The site on the flagellar assembly factor FliW from Paenibacillus posed a problem of mixed chemistry. Its strands presented aromatic and aliphatic side chains, while a neighboring loop was rich in carboxylates. A binder had to cover the nonpolar surface without stripping water from charged groups for which it offered no partner. Here the binder was a nanobody (VHH). Every structure and every effect on binding was computed by a predictive model, and none was measured.

Target sequence: MIVASTRFGKLDIPQEEIYRFVEPLFGFPELLEYAVIHQESEDIFEYLQAVGEPDLTFIVVDPFTLFPEYEFDLNDVWKKRLSIDSAEDIEVKVILTVRSQSDITANLKAPIIFNTRNKNAVQIVLDNSPYSIQHSLLGGEK

Starting nanobody: EVQLVESGGGLVQAGGSLRLSCVASGITFGGPIMAWYRQPPGNERDWVATIVGGRIYYADSVKGRFTVSRDNAKNTLYLQMNSLEPEDTATYYCWDYVAFIWGQGTLVTVSS

Predicted structure:
């Protein structure tokens, strides 16, 4: 299908590669379909492009790569709703927010869970976790 | 208006070293997340390394041989390449994830 993007132009993406959210991404209740776009499969950053909203593109990252101590349990309700049969079917990404050259944050409190087998996805909130919605990526030197 | 310009490429013998630079111009708000990519002759672009905050992530093929650094005062990203092999022959590009722009590229040729 053709996915229009202000950043990427018109993308021809196979229908079977479009993720369907079982509940809308927070803040975007009318958008349920997203494409994951990467320039190269080994690159740690990717983009999440809304289908049907060309201006809505998020920068996303595997939080375990950036923060090796990041962890959470995915409860059985979400495993069932996503039809997850095996842990190897799961990918996790978090959204980055760039406010300035010196202010980039990751939403570690609300990861997006992707089932790579069936292309179901959902953003969840880690209610009892110590993680921040606005975890700074630039808090250290460099 | 916003440009990335790579430099420092050239011809080098196997086992040698080379340092590439990527200078950002026309932008003071960009560059918090940057990468090096390379395109071997006749092939697609390959990811080399990414810098975000104080963290640097490398492709397995270059770990231990290449080092990324940046000088924010000069708005410059560096790639120090050591122990070069003929397989490192490529045009090297910098990429700005936020500004969504590529540089022009600088050619590195490693001869045996």
């Amino acid at each position: 299908m053709i996915v229009a993007s202000t950043r990427f132009g018109k993308l021809d993406i196979p229908q079977e590669e479009i993720y369907r959210f079982v509940e809308p991404l927070f803040g975007f209740p009318e958008l349920l379909e997203y494409a994951v776009i990467h320039q190269e499969s080994e690159d740690i950053f990717e983009y999440l492009q809304a289908v049907g909203e060309p201006d809505l593109t998020f920068i996303v990252v595997d939080p375990f790569t950036l923060f090796p101590e990041y962890e959470f349990d995915l409860n059985d309700v979400w495993k069932k709703r996503l039809s997850i049969d095996s842990a190897e079917d799961i990918e996790v990404k978090v959204i980055l927010t760039v406010r300035s050259q010196s202010d980039i944050t990751a939403n570690l409190k609300a990861p997006i869970i992707f089932n790579t087998r069936n292309k179901n996805a959902v953003q969840i909130v880690l209610d009892n976790s110590p993680y921040s919605i606005q975890h700074s990526l630039l808090g250290g030197e460099k | 208006e916003v440009q990335l310009v790579e430099s420092g490429g050239g011809l080098v013998q196997a086992g040698g070293s080379l340092r590439l630079s990527c200078v950002a111009s026309g932008i003071t708000f960009g560059g918090p997340i940057m990468a090096w990519y390379r395109q071997p002759p006749g092939n697609e672009r390959d990811w080399v390394a990414t810098i975000v905050g104080g963290r640097i992530y490398y492709a397995d093929s270059v770990k231990g041989r290449f080092t990324v650094s940046r000088d924010n005062a000069k708005n410059t990203l560096y790639l120090q390449m050591n122990s070069l092999e003929p397989e490192d022959t490529a045009t090297y590009y910098c990429w700005d994830y936020v500004a969504f722009i590529w540089g022009q590229g600088t050619l590195v040729t490693v001869s045996s």

Residues were numbered sequentially along each chain, without an antibody numbering scheme. In the starting model, binder I33, T50, V52 and Y97 surrounded target F45. Binder Y37 and Y97 hydrogen-bonded to target D43, binder W47 lay along the acidic loop, and binder F100 rested against target R7, F8 and Y47. Each candidate was made by editing the best nanobody so far, the incumbent, and was judged against it.

## Candidate 1: positions 50, 53 and 56

T50→P/G53→Y/I56→L was computed to be strongly unfavorable. In the incumbent's CDR2, T50 touched target F45, G53 grazed target L137 and L138, and I56 had no consistent partner. The candidate could not be placed reliably on FliW. Proline may have distorted the strand, or tyrosine may have crowded the interface, but these effects could not be separated.

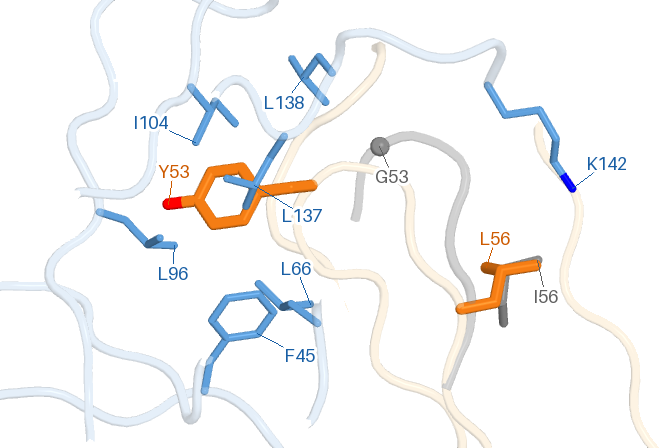
G53→Y/I56→L overlaid on the incumbent's pose, with old side chains in gray, new ones in orange, and target residues including F45, L137 and L138 in blue. These views use one predicted model apiece and draw its polar contacts as dashes; the text follows the consensus of the predictions, so the two can differ.

## Candidate 2: position 54

G54→D was computed to be essentially neutral and was not kept. The glycine had made no persistent contact, and the aspartate only brushed target L138 and G139, which suggested that a charge was tolerated at this edge.

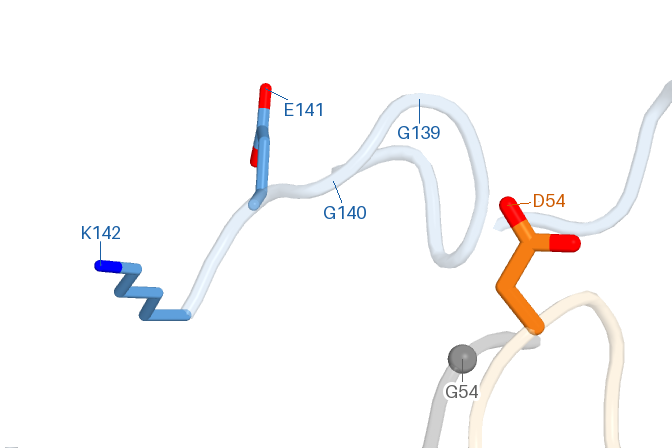
G54→D beside target G139, G140, E141 and K142.

## Candidate 3: positions 52 and 53

The pair V52→Y/G53→I was computed to be highly unfavorable. Binder V52 had sat against target F45 and L137, with binder G53 just reaching the L137 loop. No dependable binding geometry emerged after the edits. Enlarging two adjacent residues plausibly exceeded the available space.

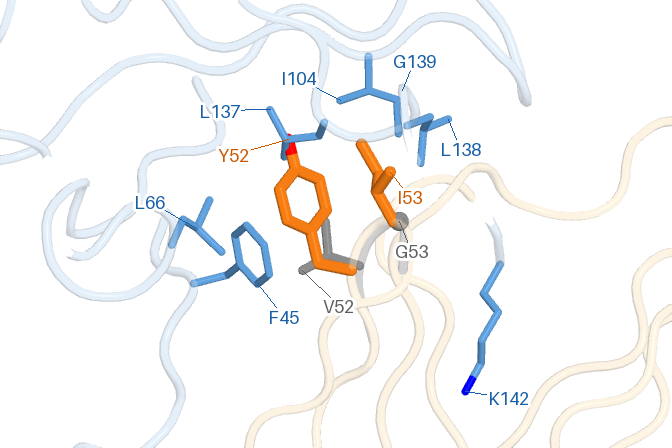
V52→Y/G53→I overlaid on the incumbent's pose, near target F45, L137 and L138.

## Candidate 4: positions 55 and 97

For R55→D/Y97→A, the computed effect was strongly unfavorable. Binder R55 had hydrogen-bonded to the backbone of target L66 and leaned on F67, while binder Y97 had engaged target D43, F45 and Y47. The edits reversed a charge and deleted a ring together, and the resulting complex was too uncertain to show which mattered more.

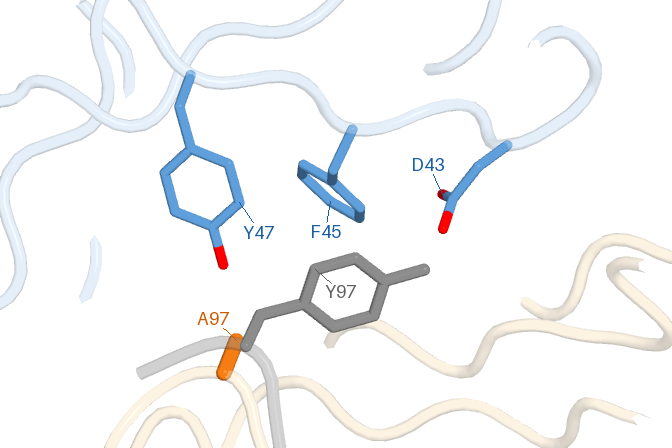
Y97→A overlaid on the incumbent's pose, with target D43, F45 and Y47.

## Candidate 5: positions 33 and 54

I33→F/G54→D was computed to be favorable and became the incumbent. In CDR1, isoleucine had touched target F45 and I104; phenylalanine kept F45 and exchanged I104 for I59 and L96. Binder D54 now lay against target L138 and hydrogen-bonded to the G139 backbone. Elsewhere, binder Y57 shifted its packing from target T65 to F45, while binder V52 and W102 lost target L137 and Q39, respectively.

Because G54→D alone had been neutral, the gain pointed to phenylalanine, perhaps in cooperation with the aspartate. Its larger ring probably covered the nonpolar strands more completely.

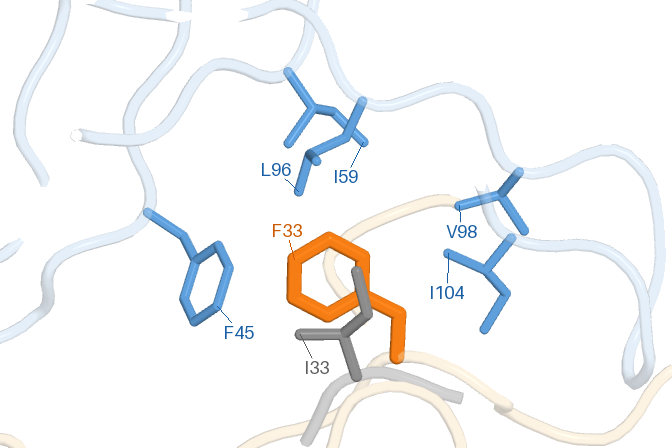
I33→F among target F45, I59, L96, V98 and I104.

## Candidate 6: positions 52 and 100

V52→S/F100→Y was computed to be very unfavorable. The valine had contacted target F45, and the phenylalanine target R7, F8 and Y47. Each edit introduced a hydroxyl, which is costly to bury without a partner, but with no credible model of the complex this explanation remained conjecture.

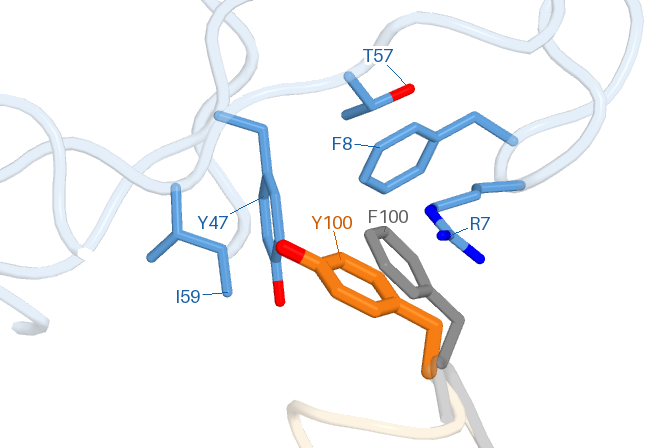
F100→Y overlaid on the incumbent's pose, near target R7, F8 and Y47.

## Candidate 7: methionine at 97

The single edit Y97→M was computed to be strongly unfavorable. Tyrosine had laid its ring against target F45 and hydrogen-bonded to D43, while its backbone bonded to target Y47. With methionine, the nanobody's placement became uncertain, suggesting that flexible hydrophobic bulk could not replace a rigid ring with a polar tip.

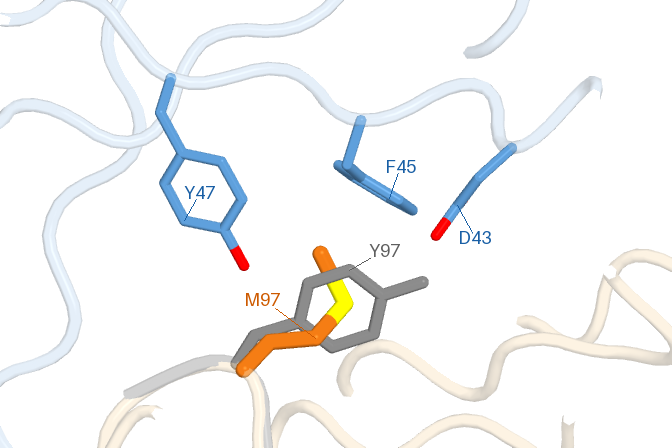
Y97→M with target D43, F45 and Y47.

## Candidate 8: positions 29 and 54

Together, F29→R/D54→F were computed to be unfavorable. Binder F29 had touched target S100, whereas arginine found no regular partner. Binder F54 packed against target L138 and G139 but lacked the aspartate's hydrogen bond to the G139 backbone. Either loss could have accounted for the decline.

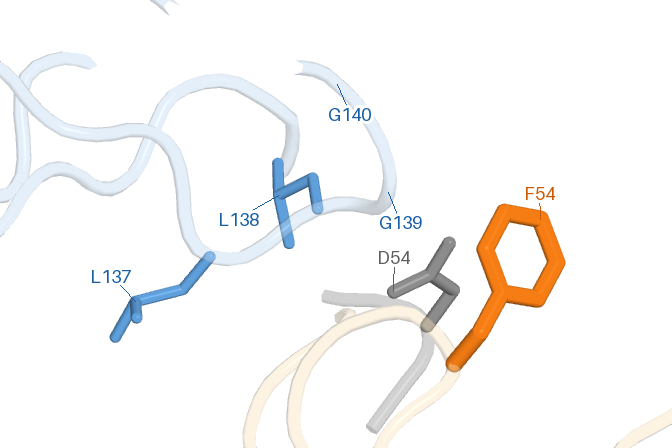
D54→F alongside target L137, L138, G139 and G140.

## Candidate 9: serine at 97

Y97→S was computed to be highly unfavorable. No trustworthy complex was predicted. Serine retained a hydroxyl, but was presumably too short to carry it to target D43 or to cover target F45 as tyrosine had.

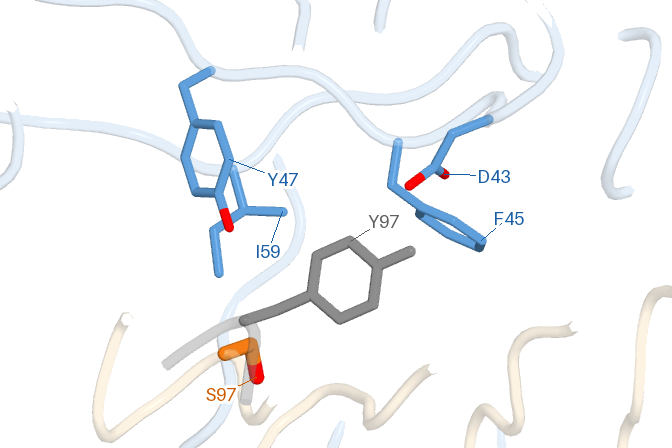
Y97→S overlaid on the incumbent's pose, with target D43, F45, Y47 and I59.

## Candidate 10: histidine at 97

Y97→H was computed to be unfavorable, though less severely than methionine or serine. Histidine hydrogen-bonded to target Y47 but gave up the contacts with D43 and F45. Binder Y37 gained packing against target Q39 and binder W95 a hydrogen bond to target Y47, while binder R55 lost its bond to target L66. The smaller polar ring seemed able to preserve the modelled complex without matching tyrosine's reach.

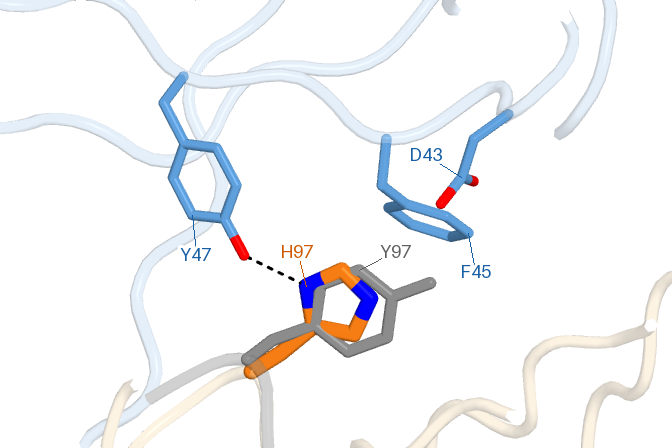
Y97→H near target D43, F45 and Y47.

## Candidate 11: position 55

Computed to be favorable, R55→Y was carried forward. Arginine had bonded to the backbone of target L66 and touched F67. Tyrosine gave up that bond but spread across target F67, L137 and K142, and binder Y57 now bonded to the L66 backbone. A broad ring apparently suited this largely nonpolar patch, especially with a neighbor satisfying the polar backbone group.

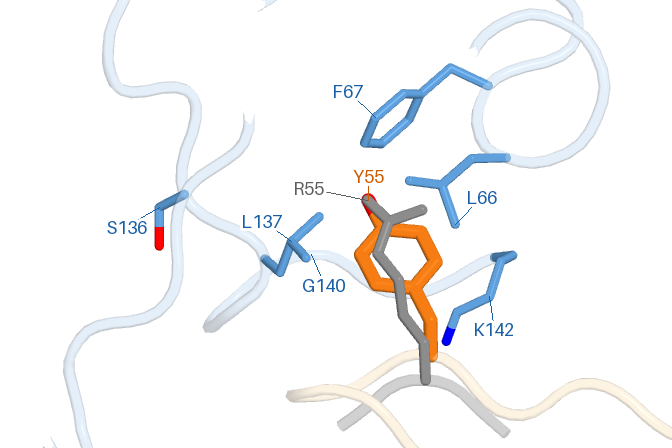
R55→Y among target L66, F67, L137 and K142.

## Candidate 12: positions 32, 54 and 100

P32→V/D54→P/F100→D was computed to be strongly unfavorable. In the incumbent, P32 rested on target Q101 and I104, and D54 shared a backbone-to-backbone hydrogen bond with target L137 besides bonding to G139. Proline at 54 removed the backbone NH and the carboxylate, and aspartate at 100 replaced a ring beside target F8 and Y47 with a charge. Any of the edits could have contributed, as the prediction gave no reliable arrangement to inspect.

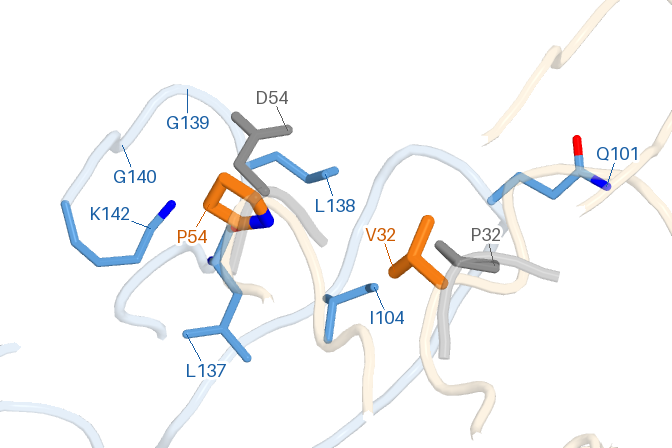
P32→V/D54→P overlaid on the incumbent's pose, near target Q101, I104, L137 and G139.

## Candidate 13: position 30

The effect of G30→Q was computed to be unfavorable. Glycine had made no lasting contact, and glutamine only skimmed target Q101, so the contacts did not explain the result. CDR1 may have needed glycine's backbone freedom here.

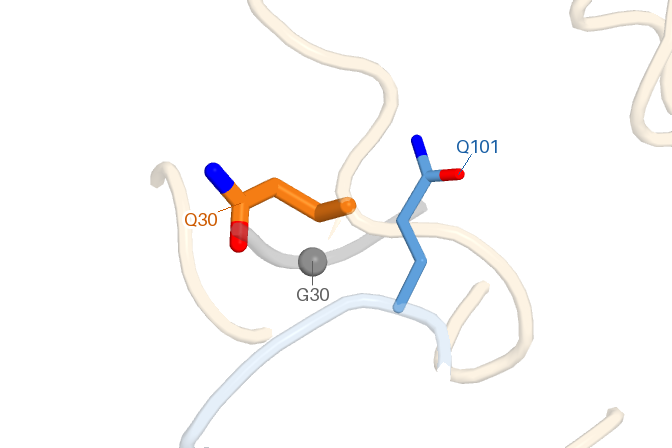
G30→Q near target Q101.

## Candidate 14: positions 31, 56 and 57

G31→M/I56→T/Y57→Q was computed to be favorable, and all three edits entered the incumbent. Binder M31 scarcely reached target Q101, and position 56 still had no consistent partner. Binder Q57 kept the tyrosine's packing against target F45 and L66 and added I44, but lost the bond to the L66 backbone. Binder V52 regained target L137, binder Y55 reached target L66, and binder D60 formed a backbone hydrogen bond with target E42. The gain may have come from this wider resettling and could not be assigned to one edit.

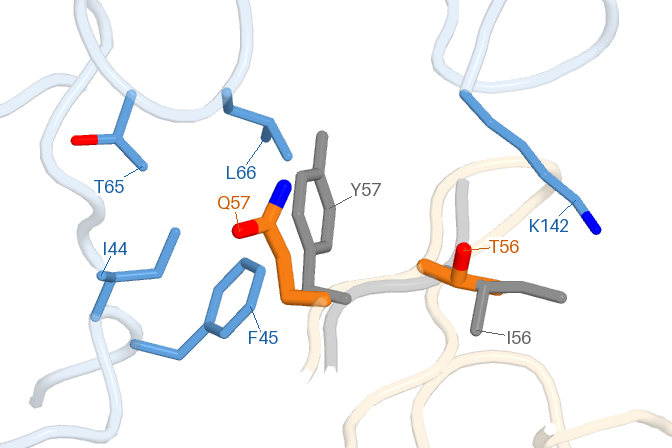
I56→T/Y57→Q with target I44, F45, T65 and L66.

## Candidate 15: position 100

F100→H was computed to be unfavorable. Histidine retained the contacts with target R7, F8 and Y47 and even added a hydrogen bond to Y47. Binder D60 meanwhile lost both its backbone bond to target E42 and its closeness to that like charge. The added bond possibly failed to repay the cost of drawing a more polar ring out of water.

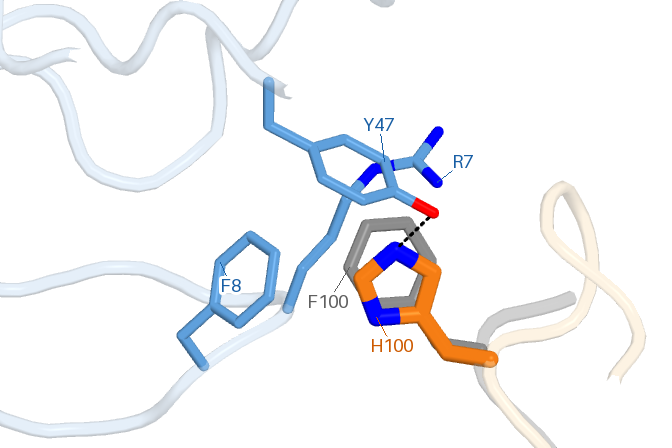
F100→H beside target R7, F8 and Y47.

## Candidate 16: positions 54, 95 and 100

With D54→S/W95→N/F100→E, the computed outcome was very unfavorable. The edits removed the carboxylate beside target G139, the indole against target Q39 and the ring against target R7, F8 and Y47. Losing so much aromatic surface was a plausible cause, though the new interface was too poorly defined to confirm it.

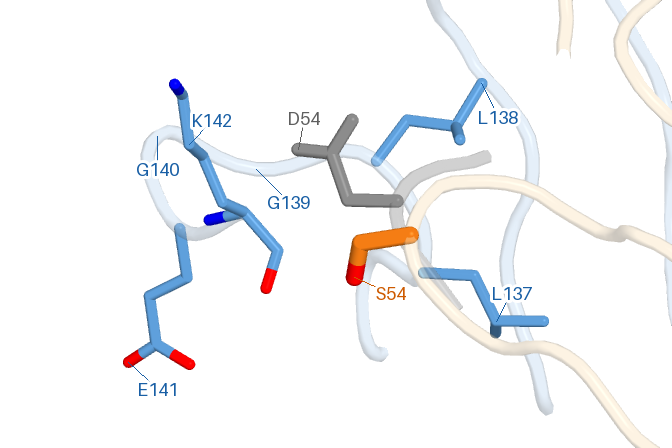
D54→S alongside the target loop from L137 to K142.

## Candidate 17: positions 52, 59 and 97

V52→M/A59→G/Y97→W was computed to be strongly unfavorable. Binder V52 had contacted target F45 and L137, and binder A59 had lightly touched target E42. Tryptophan was bulkier than tyrosine and lacked its hydroxyl for target D43. Crowding around F45 was possible, but the prediction did not settle on a binding mode, and no single edit could be blamed.

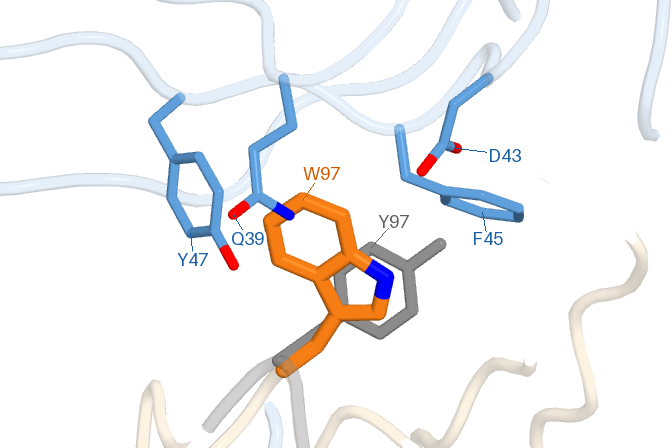
Y97→W overlaid on the incumbent's pose, with target Q39, D43, F45 and Y47.

## The resulting design

Candidate 14 was the best overall, carrying G31→M/I33→F/G54→D/R55→Y/I56→T/Y57→Q. It was computed to be far more favorable than the starting nanobody, and its interface was predicted with confidence.

Final sequence: EVQLVESGGGLVQAGGSLRLSCVASGITFGMPFMAWYRQPPGNERDWVATIVGDYTQYADSVKGRFTVSRDNAKNTLYLQMNSLEPEDTATYYCWDYVAFIWGQGTLVTVSS

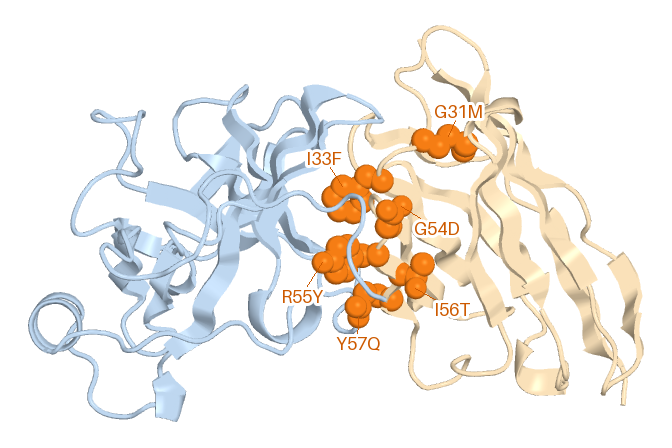
The whole final complex, with FliW in pale blue, the nanobody in pale orange, and side chains that differ from the start as orange spheres.

## What the predictions favored

The predictions favored a binder that enclosed target F45 while supplying hydrogen bonds to target D43. Binder Y97 did both, and methionine, serine and histidine each fell short there. Phenylalanine was preferred to isoleucine at binder position 33, facing the hydrophobic strands, and to histidine at 100, facing target F8 and Y47. In CDR2, the favored arrangement set a compact V52 against target F45, Y55 across target L66, F67 and L137, D54 along the backbone of the L137 loop, and Q57 beside target I44. Framework Y37 and W47 met the acidic loop, although neither was tested by an edit.

The clearest changes to avoid were replacing binder Y97, putting histidine at 100 and putting glutamine at 30. Proline in CDR2, added bulk at 52 and 53, and acids at 100 were also suspect, but appeared only in combined edits. At positions 55 and 100, a well-fitting, largely nonpolar ring was predicted to serve better than a more polar side chain that made a hydrogen bond.